Mutations in a helical minibinder against an MPN domain-containing protein

The starting design is a 94-residue minibinder that lays its second and third helices against an MPN domain-containing protein.

Target sequence: MSNLQTMLKIKREIFNEMIQHCRECLPYEACGILAGKDNFISKIYKIKNIEQSSVSYFMNPKEQLLAMKDMKTYGMDMLAIFHSHPLGSAEPSQKDIELAFYDVYHIIVAIEPKFEVKCFKIENRKFDEQELFIE

Starting design: DEDEDDDDDGARKRRMIDRLRRQLFRMLRIARKMKEKSGGEDNDILQFMIILAKQFLIYLKRLKKSPDRERDIKILEKIDDIIDDLMEEIEEHQ

In silico complex, binder last:
């Protein structure tokens, strides 16, 4: 009962946009920010990966700042950060864990060899998988 | 001898990392001080800058171990430009 009220939800069209962005950025890791209210993701910010790498990412800080200002304008919260793994599993890397300073959900989109999307909370060098509901 | 002009990129990379670390610590100091003064209105942006500086410091530590000096210098140049832009934005809010 209470878990269903606190679970992270994503609008289907936003989920599809996230996947498309991840595919369009191949062979590099894609990244961005997901925003909304009441744990319901309704907005995507596609952010440039300044590393241009297939095994790591760093979100362009100026684009992050612009996204945060836009979220404030529309009264939205940052609910998740997402990035892709062009090759490999949807589990957080050691780099992902070390750089996780935001208290938000982390969504990882794995492309090859098997497409999968997983959601995590990352705290104190640990990660726990969370459910993501597509609506 | 063994240590010749090939080490120029290594020395340049080391100098860039050292300079950027100093700027990042300055950015941290300024953002923390401004956050204490603001009372909360700009907290999200200032917290973002604090988090960003911490992330860059970790990233620079990783780059010190990287063998691809030419690639790393290009990345460091991008980071330098980004930090300059952010520092200008912070100073305009003081």
């Amino acid at each position: 009962m209470s878990n269903l009220q606190t679970m992270l939800k994503i609008k289907r069209e936003i989920f599809n946009e996230m996947i498309q962005h991840c595919r369009e950025c191949l062979p590099y890791e894609a990244c961005g920010i997901l925003a909304g209210k009441d744990n319901f993701i309704s907005k995507i910010y596609k952010i440039k990966n300044i590393e241009q790498s297939s095994v790591s990412y760093f979100m362009n800080p100026k684009e992050q700042l612009l996204a945060m200002k836009d979220m404030k304008t529309y009264g939205m919260d940052m609910l998740a950060i997402f990035h892709s793994h062009p090759l490999g599993s949807a589990e957080p890397s050691q780099k992902d864990i070390e750089l996780a300073f935001y208290d938000v959900y982390h969504i990882i989109v794995a492309i090859e060899p098997k497409f999968e999307v997983k959601c995590f909370k990352i705290e104190n060098r640990k990660f726990d998988e969370q459910e993501l509901f597509i609506e | 001898d063994e240590d010749e002009d090939d080490d120029d990129d290594g020395a340049r990379k080391r100098r860039m990392i050292d300079r950027l670390r100093r700027q990042l610590f300055r950015m941290l100091r300024i953002a923390r001080k401004m956050k204490e003064k603001s009372g909360g209105e700009d907290n999200d942006i200032l917290q973002f800058m604090i988090i960003l500086a911490k992330q860059f410091l970790i990233y620079l530590k990783r780059l010190k171990k990287s063998p691809d000096r030419e690639r790393d210098i290009k990345i460091l140049e991008k980071i330098d430009d980004i930090i300059d832009d952010l520092m200008e934005e912070i100073e305009e809010h003081q």

Helix 2 supplies most of the interface. Binder Ile45, Phe48, Leu52 and Phe56 cover a largely hydrophobic patch formed by target Phe58, Pro61, Gln64, Leu65 and Met68. Binder Ile51, Lys54, Gln55 and Ile58 gather around target Phe101, while binder Tyr59 hydrogen-bonds to target Glu51 and binder Arg62 lies against target Lys95. From helix 3, Ile82 touches target Pro61 and Glu89 forms a salt bridge with target Lys69.

All structures and binding outcomes here are computer predictions, not measurements. Each mutant is made from and compared with the current lead, initially the starting design. Residues belong to the binder unless marked as the target's.

Glu2Asp + Ile45Thr + Ile51Leu leaves predicted binding essentially unchanged and is not kept. Position 2, in helix 1, has no lasting contact with the target in either form. Thr45 meets target Met68 instead of Leu65, and Leu51 only grazes target Tyr102, where isoleucine rested against both Phe101 and Tyr102 of the target. Together, these shifts appear to be tolerated.

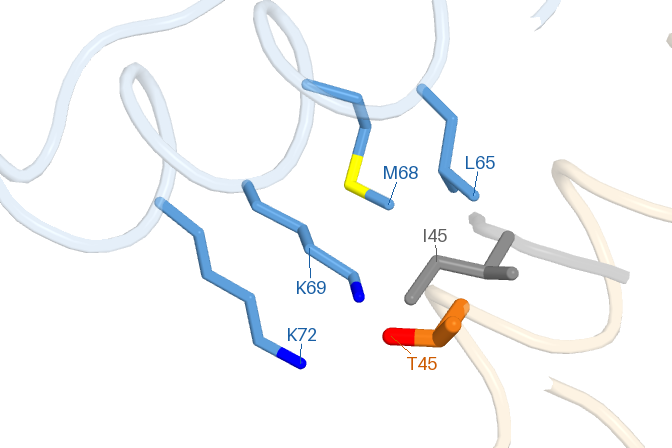
Ile45Thr near target Leu65 and Met68, with the old side chain in gray, the new one in orange and target residues in blue. Dashes in these pictures mark polar contacts in a single prediction; the discussion ignores those that don't recur across predictions.

The Glu41Asn + Phe48His + Arg62Glu mutant ranks worse. Asn41 gains a backbone hydrogen bond to target Lys72, but Glu62 loses touch with target Lys95. His48 keeps target Met68 and hydrogen-bonds to target Tyr102, while giving up target Pro61, Gln64 and Leu65. Thinner coverage of the hydrophobic patch may contribute, although the mutations cannot be judged separately.

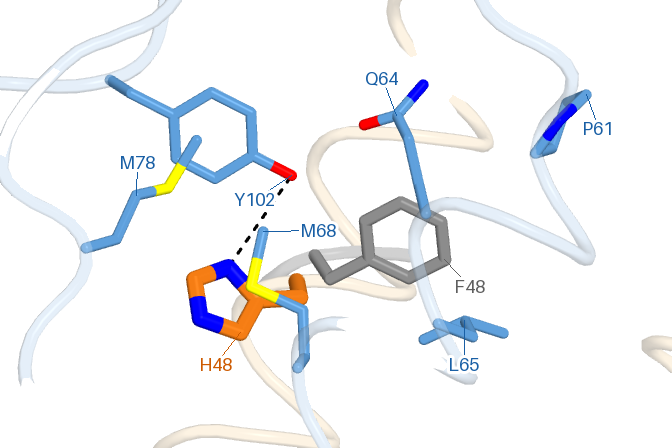
Phe48His with target Pro61, Gln64, Leu65, Met68 and Tyr102.

With Arg62Tyr, predicted binding is improved, and the mutant becomes the current lead. Arginine at this helix 2 position lay beside the like-charged target Lys95. Tyrosine retains that contact and also leans on target Glu98, forming a hydrogen bond with it. A neutral ring plausibly suits the lysine's neighborhood better than another positive charge. Helix 3 also engages further, with Arg71 forming a salt bridge to target Glu51 and Lys78 hydrogen-bonding to the backbone of target Ile50.

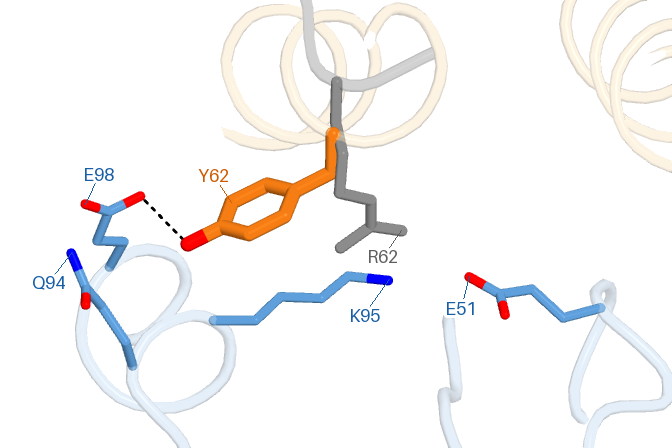
Arg62Tyr beside target Lys95 and Glu98.

Ile45Leu + Gln55Asn + Ile75Asn reduces predicted binding. Leu45 preserves the contact with target Leu65, and Asn75 in helix 3 sits more closely against target Glu51. Asn55, one carbon shorter than glutamine, keeps target Phe101 and hydrogen-bonds to target Tyr102, but loses target Phe58 and the bond to the backbone of target Leu99. The shorter reach is a possible cause, though it is not isolated here.

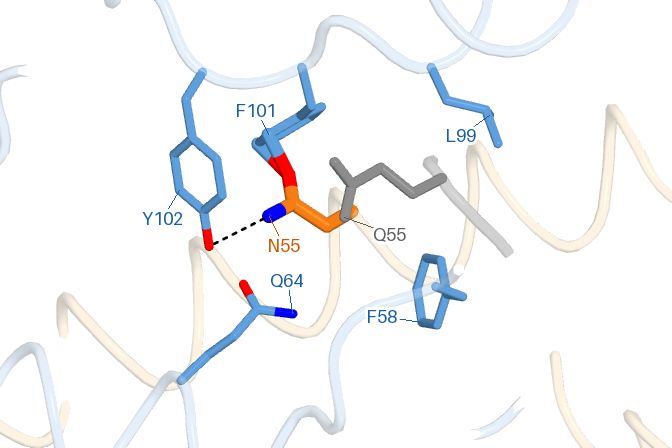
Gln55Asn among target Phe58, Leu99, Phe101 and Tyr102.

Lys54Ile ranks worse than the current lead. Both side chains rest against target Phe101, so the local contact does not explain the result. Elsewhere on helix 2, Gln55 loses its bond to the backbone of target Leu99 and Phe48 leaves target Pro61, suggesting that the helix sits differently.

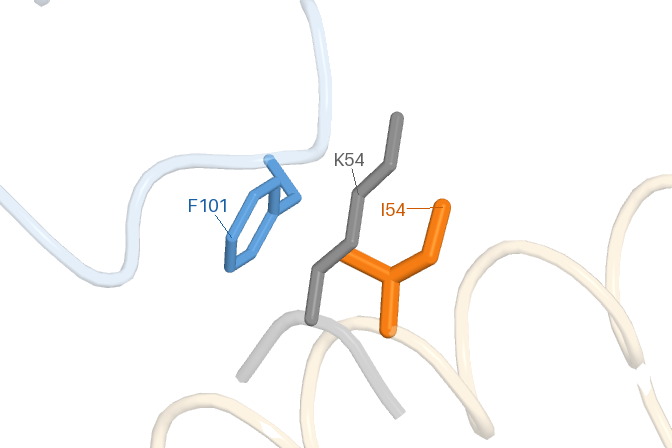
Lys54Ile next to target Phe101.

After Asp85Gln, predicted binding is about the same, and the current lead stands. A salt bridge from helix 3 to target Lys62 becomes a hydrogen bond to the same lysine. A neutral polar partner seems to serve about as well as a charged one here.

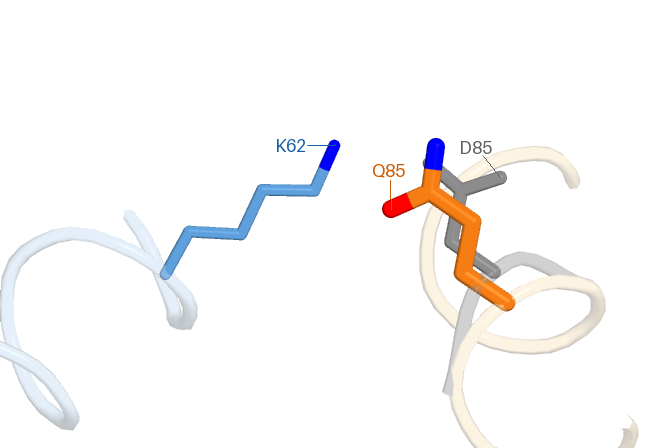
Asp85Gln next to target Lys62.

The combination Phe48Tyr + Phe56His + Arg71Tyr ranks worse. Tyr48 keeps target Leu65 and Met68 but loses target Pro61 and Gln64, while His56 touches target Pro61 in addition to Phe58. Tyr71 replaces the salt bridge to target Glu51 with a hydrogen bond to its backbone. Either the added polarity over the hydrophobic patch or the lost charge pair could contribute.

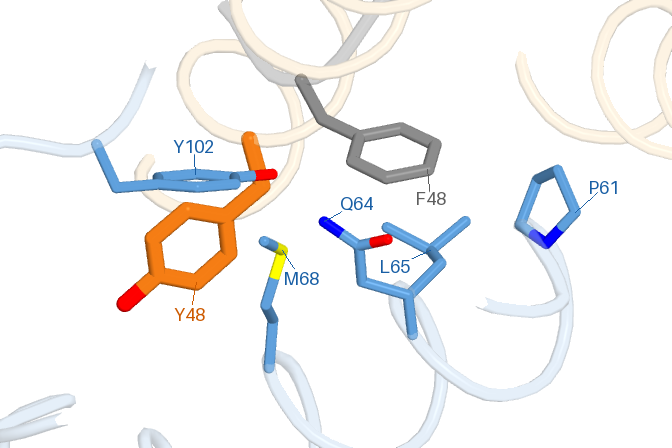
Phe48Tyr with target Pro61, Gln64, Leu65 and Met68.

Phe48Val on its own reduces predicted binding. The phenyl ring spanned target Pro61, Gln64, Leu65 and Met68, of which valine reaches only the methionine. The distant salt bridge between Arg71 and target Glu51 also disappears, so the cost may reflect a change in how this lead sits as well as lost local packing.

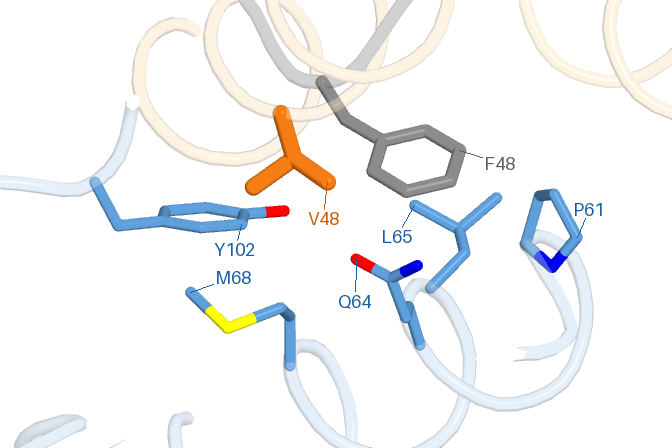
Phe48Val with target Pro61, Gln64, Leu65 and Met68.

For Ile58Arg + Tyr59Phe + Tyr62Asn, predicted binding is greatly reduced. Arg58 stays against target Leu99 and Phe101 and bonds to the backbone of target Glu98. Phe59 lacks the hydroxyl that bonded to target Glu51, and it also loses target Lys95. The small Asn62 gives up target Glu98 and scarcely reaches target Lys95. Removing the previously helpful Tyr62 probably matters, but its share is unknown.

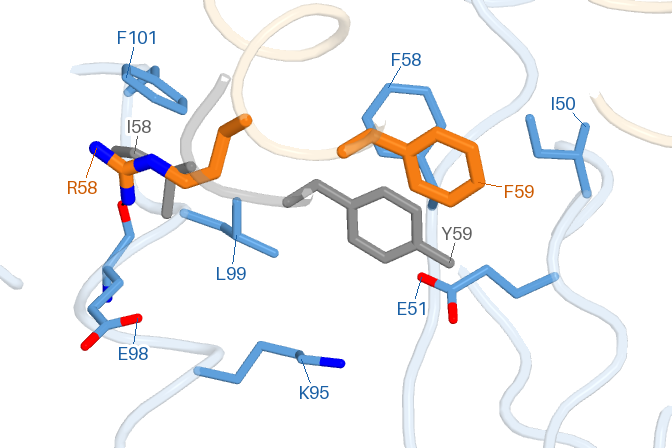
Tyr59Phe and Ile58Arg with target Glu51, Phe58, Glu98, Leu99 and Phe101.

Arg71His + Ile75Val + Ile79Leu ranks better, and all three helix 3 mutations are carried forward. His71 lies against target Glu51 and hydrogen-bonds to its backbone, replacing the salt bridge. The two isoleucines had only skimmed the target, whereas Val75 settles onto target Ile50 and Leu79 reaches target Ile50, Phe58 and Pro61. Closer hydrophobic fit to these target loops is a likely explanation, with the credit belonging to the set.

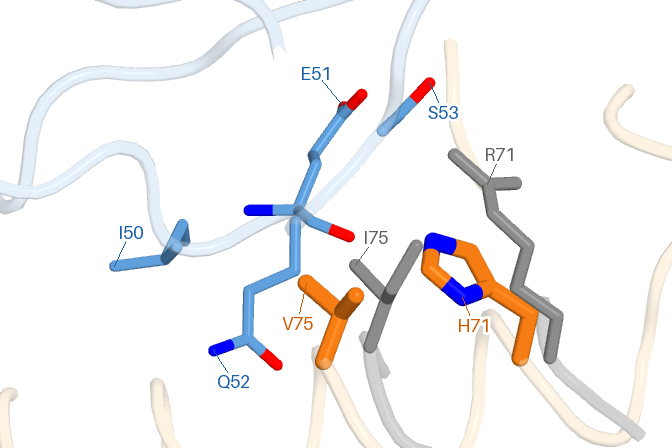
Arg71His and Ile75Val beside target Ile50, Glu51 and Gln52.

Ile82Asn makes no appreciable difference to predicted binding and is not adopted. Asparagine maintains the contacts with target Pro61 and Lys62 and adds a hydrogen bond to that lysine's backbone. The new bond may simply offset the loss of hydrophobic surface.

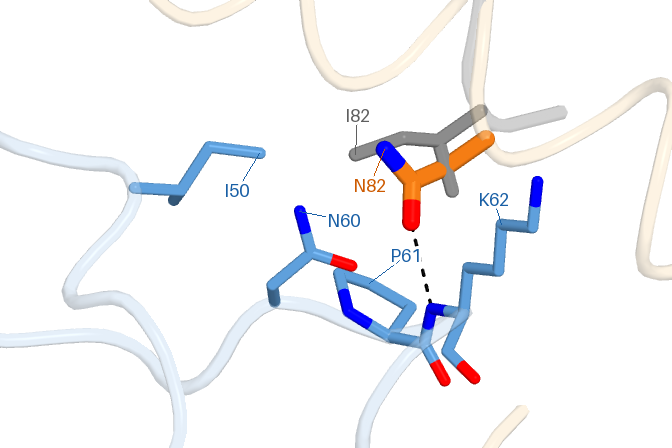
Ile82Asn near target Asn60, Pro61 and Lys62.

With Val75Tyr, the design ranks worse. Tyrosine leaves target Ile50 for target Glu51 and bonds to its backbone, while His71 loses its own bond to that backbone. The larger residue thus appears to sacrifice a hydrophobic contact merely to exchange one hydrogen bond for another.

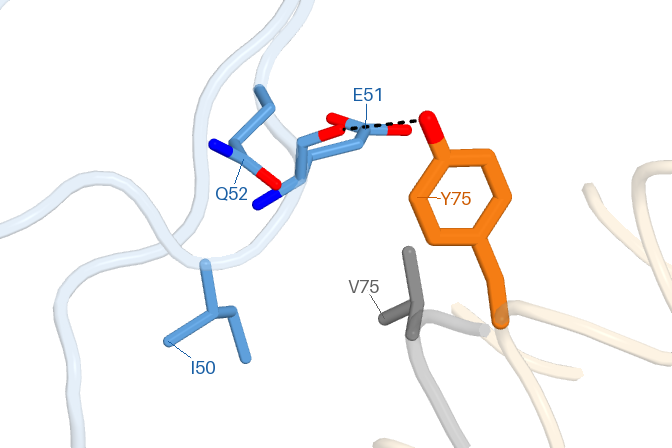
Val75Tyr beside target Ile50, Glu51 and Gln52.

Val75Arg sharply reduces predicted binding. Despite its complementary charge, arginine only brushes target Glu51. Both position 75 and Leu79 lose target Ile50, and the His71 bond to the target backbone is again absent. Taken with the tyrosine result, this suggests that the site prefers a compact nonpolar side chain.

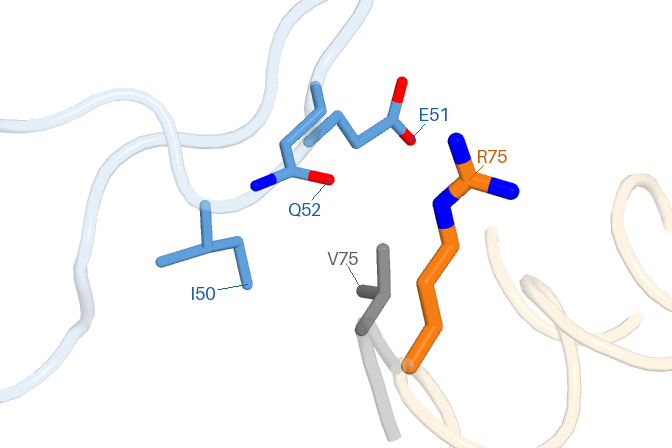
Val75Arg beside target Ile50, Glu51 and Gln52.

Tyr59Phe ranks about level with the current lead, so tyrosine stays. The hydrogen bond to target Glu51 disappears, but the ring still nestles against target Glu51, Phe58 and Lys95, and Lys61 gains a salt bridge with target Glu98. The hydroxyl seems dispensable, which points to the changes at positions 58 and 62 as likelier causes of the drop with Ile58Arg + Tyr59Phe + Tyr62Asn.

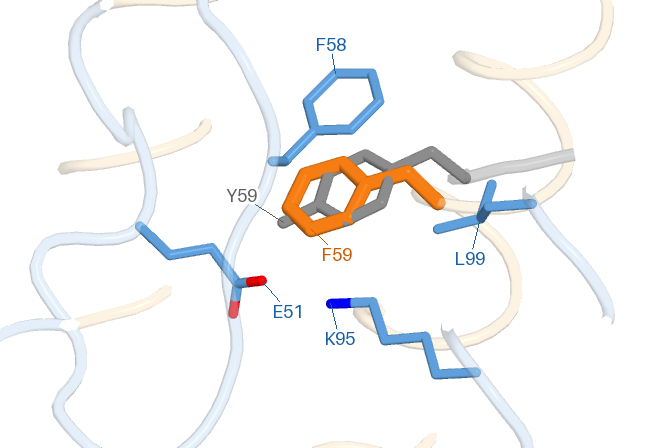
Tyr59Phe among target Glu51, Phe58, Lys95 and Leu99.

The Leu52Tyr mutant ranks far worse. Leucine, in the middle of the binding face of helix 2, sits against target Gln64 and Leu65, whereas tyrosine lies against target Phe58 and Pro61. A bulky ring with a polar tip may not fit the space that leucine fills, although the contacts alone do not account for the size of the drop.

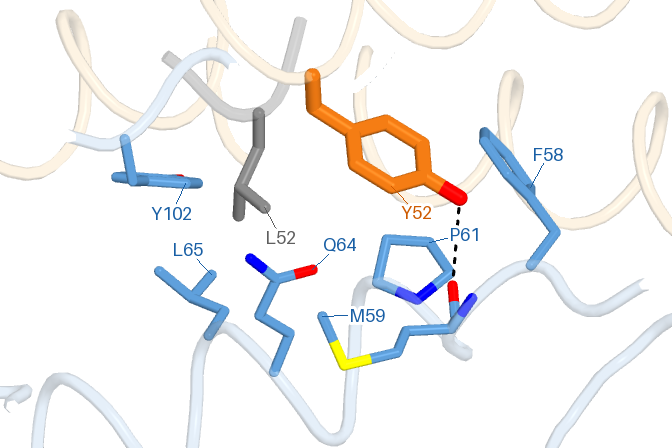
Leu52Tyr with target Phe58, Pro61, Gln64 and Leu65.

Phe56Ile + Ile58Lys + Lys65Arg improves predicted binding and becomes the current lead. Ile56 keeps the contact with target Pro61. Lys58 gives up target Phe101 but remains against target Leu99 and hydrogen-bonds to the backbone of target Ala100, as suits a long carbon chain with a polar end. Arg65 makes marginal contact with target Glu98, where lysine had no steady partner. Elsewhere, Leu52 gains target Met68 and Tyr62 gains target Leu99. The new bond and packing may both help, but no single mutation can be credited.

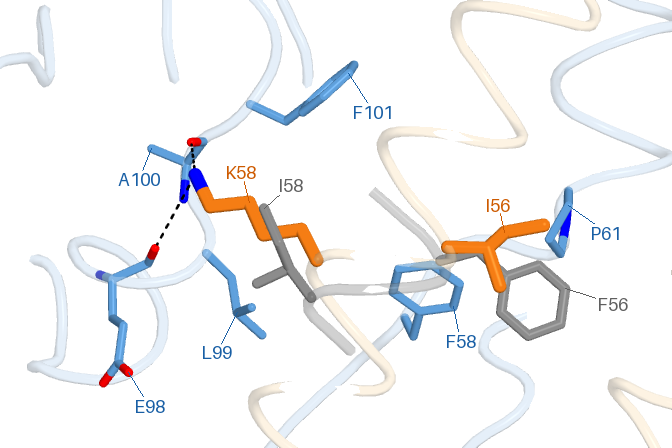
Ile58Lys and Phe56Ile with target Pro61, Leu99, Ala100 and Phe101.

With Ile45Thr + Phe48Ala + Glu91Leu, predicted binding is roughly unchanged, and the mutations are not kept. Thr45 comes just within reach of target Leu65 and Lys69, and position 91 stays off the interface. Ala48 retains target Met68 but loses target Leu65, Lys69 and Lys72, and the salt bridge from Asp44 to target Lys72 disappears. The contacts do not explain why this is tolerated when Phe48Val was not. The ring had already moved away from target Pro61, so this lead may depend on it less.

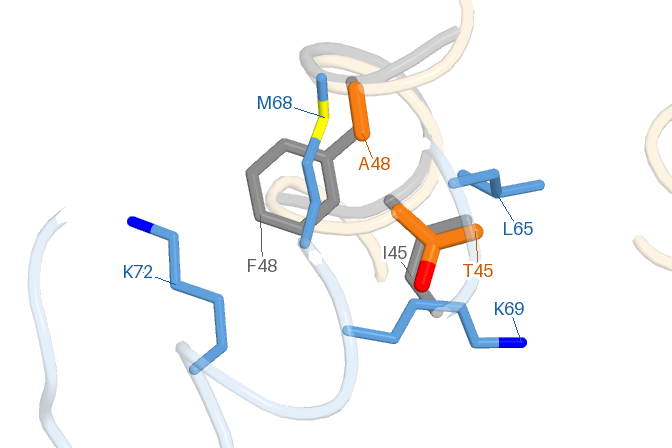
Phe48Ala and Ile45Thr with target Leu65, Met68, Lys69 and Lys72.

Glu91Leu alone ranks about the same and is not retained. Neither side chain makes a lasting target contact from this position near the end of helix 3, consistent with the lack of effect.

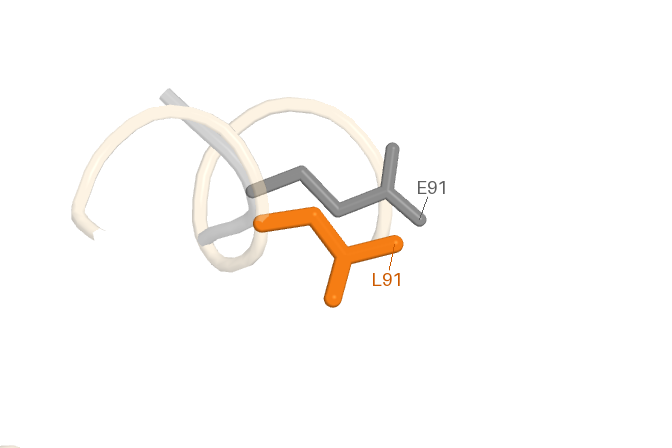
Glu91Leu, with no target residue near enough to be drawn.

Arg22Lys + Met27Leu + Ile45Thr leaves predicted binding about where it was, and the current lead is unaltered. Positions 22 and 27 in helix 1 have no steady contact with the target before or after. Thr45 again lightly touches target Leu65 and Lys69, where isoleucine had no steady partner, suggesting a permissive position at the rim.

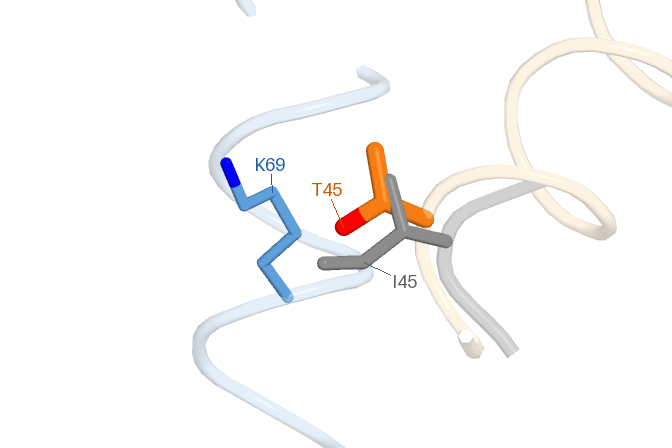
Ile45Thr near target Lys69.

The best design overall carries Phe56Ile + Ile58Lys + Arg62Tyr + Lys65Arg + Arg71His + Ile75Val + Ile79Leu. It ranks far better than the starting design, and its interface is predicted with confidence.

Final design: DEDEDDDDDGARKRRMIDRLRRQLFRMLRIARKMKEKSGGEDNDILQFMIILAKQILKYLKYLKRSPDREHDIKVLEKLDDIIDDLMEEIEEHQ

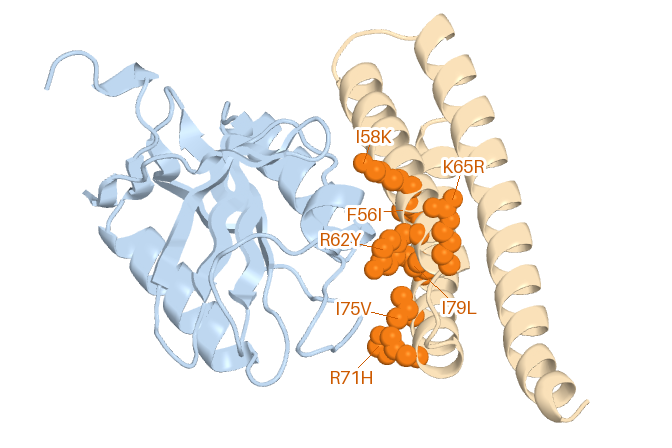
The final complex, with the target in pale blue, the binder in pale orange and side chains that differ from the start as orange spheres.

Against this target, the predictions favor a binder that engages with both helices 2 and 3. On helix 2, single mutations support leucine over tyrosine at 52, against target Gln64, Leu65 and Met68; lysine over isoleucine at 54, beside target Phe101; and tyrosine over arginine at 62, against target Lys95 and Glu98. Either tyrosine or phenylalanine serves at 59, over target Phe58. Gln55 near target Phe101, Ile56 on target Pro61 and Lys58 at the backbone of target Ala100 are supported only by combined mutations. Phenylalanine is a reasonable choice at 48, though its importance appears to depend on the surrounding design.

On helix 3, the predictions favor a compact nonpolar residue at 75 against target Ile50, accompanied by Leu79 and by His71 at the backbone of target Glu51. Positions 82 and 85 accept neutral polar side chains near target Lys62, and the changes tried at 45, at 91 and in helix 1 bring no predicted gain. The main things to avoid are tyrosine-sized bulk at 52, large or charged side chains at 75, and giving up close hydrophobic packing for the sake of a possible hydrogen bond or charge pair.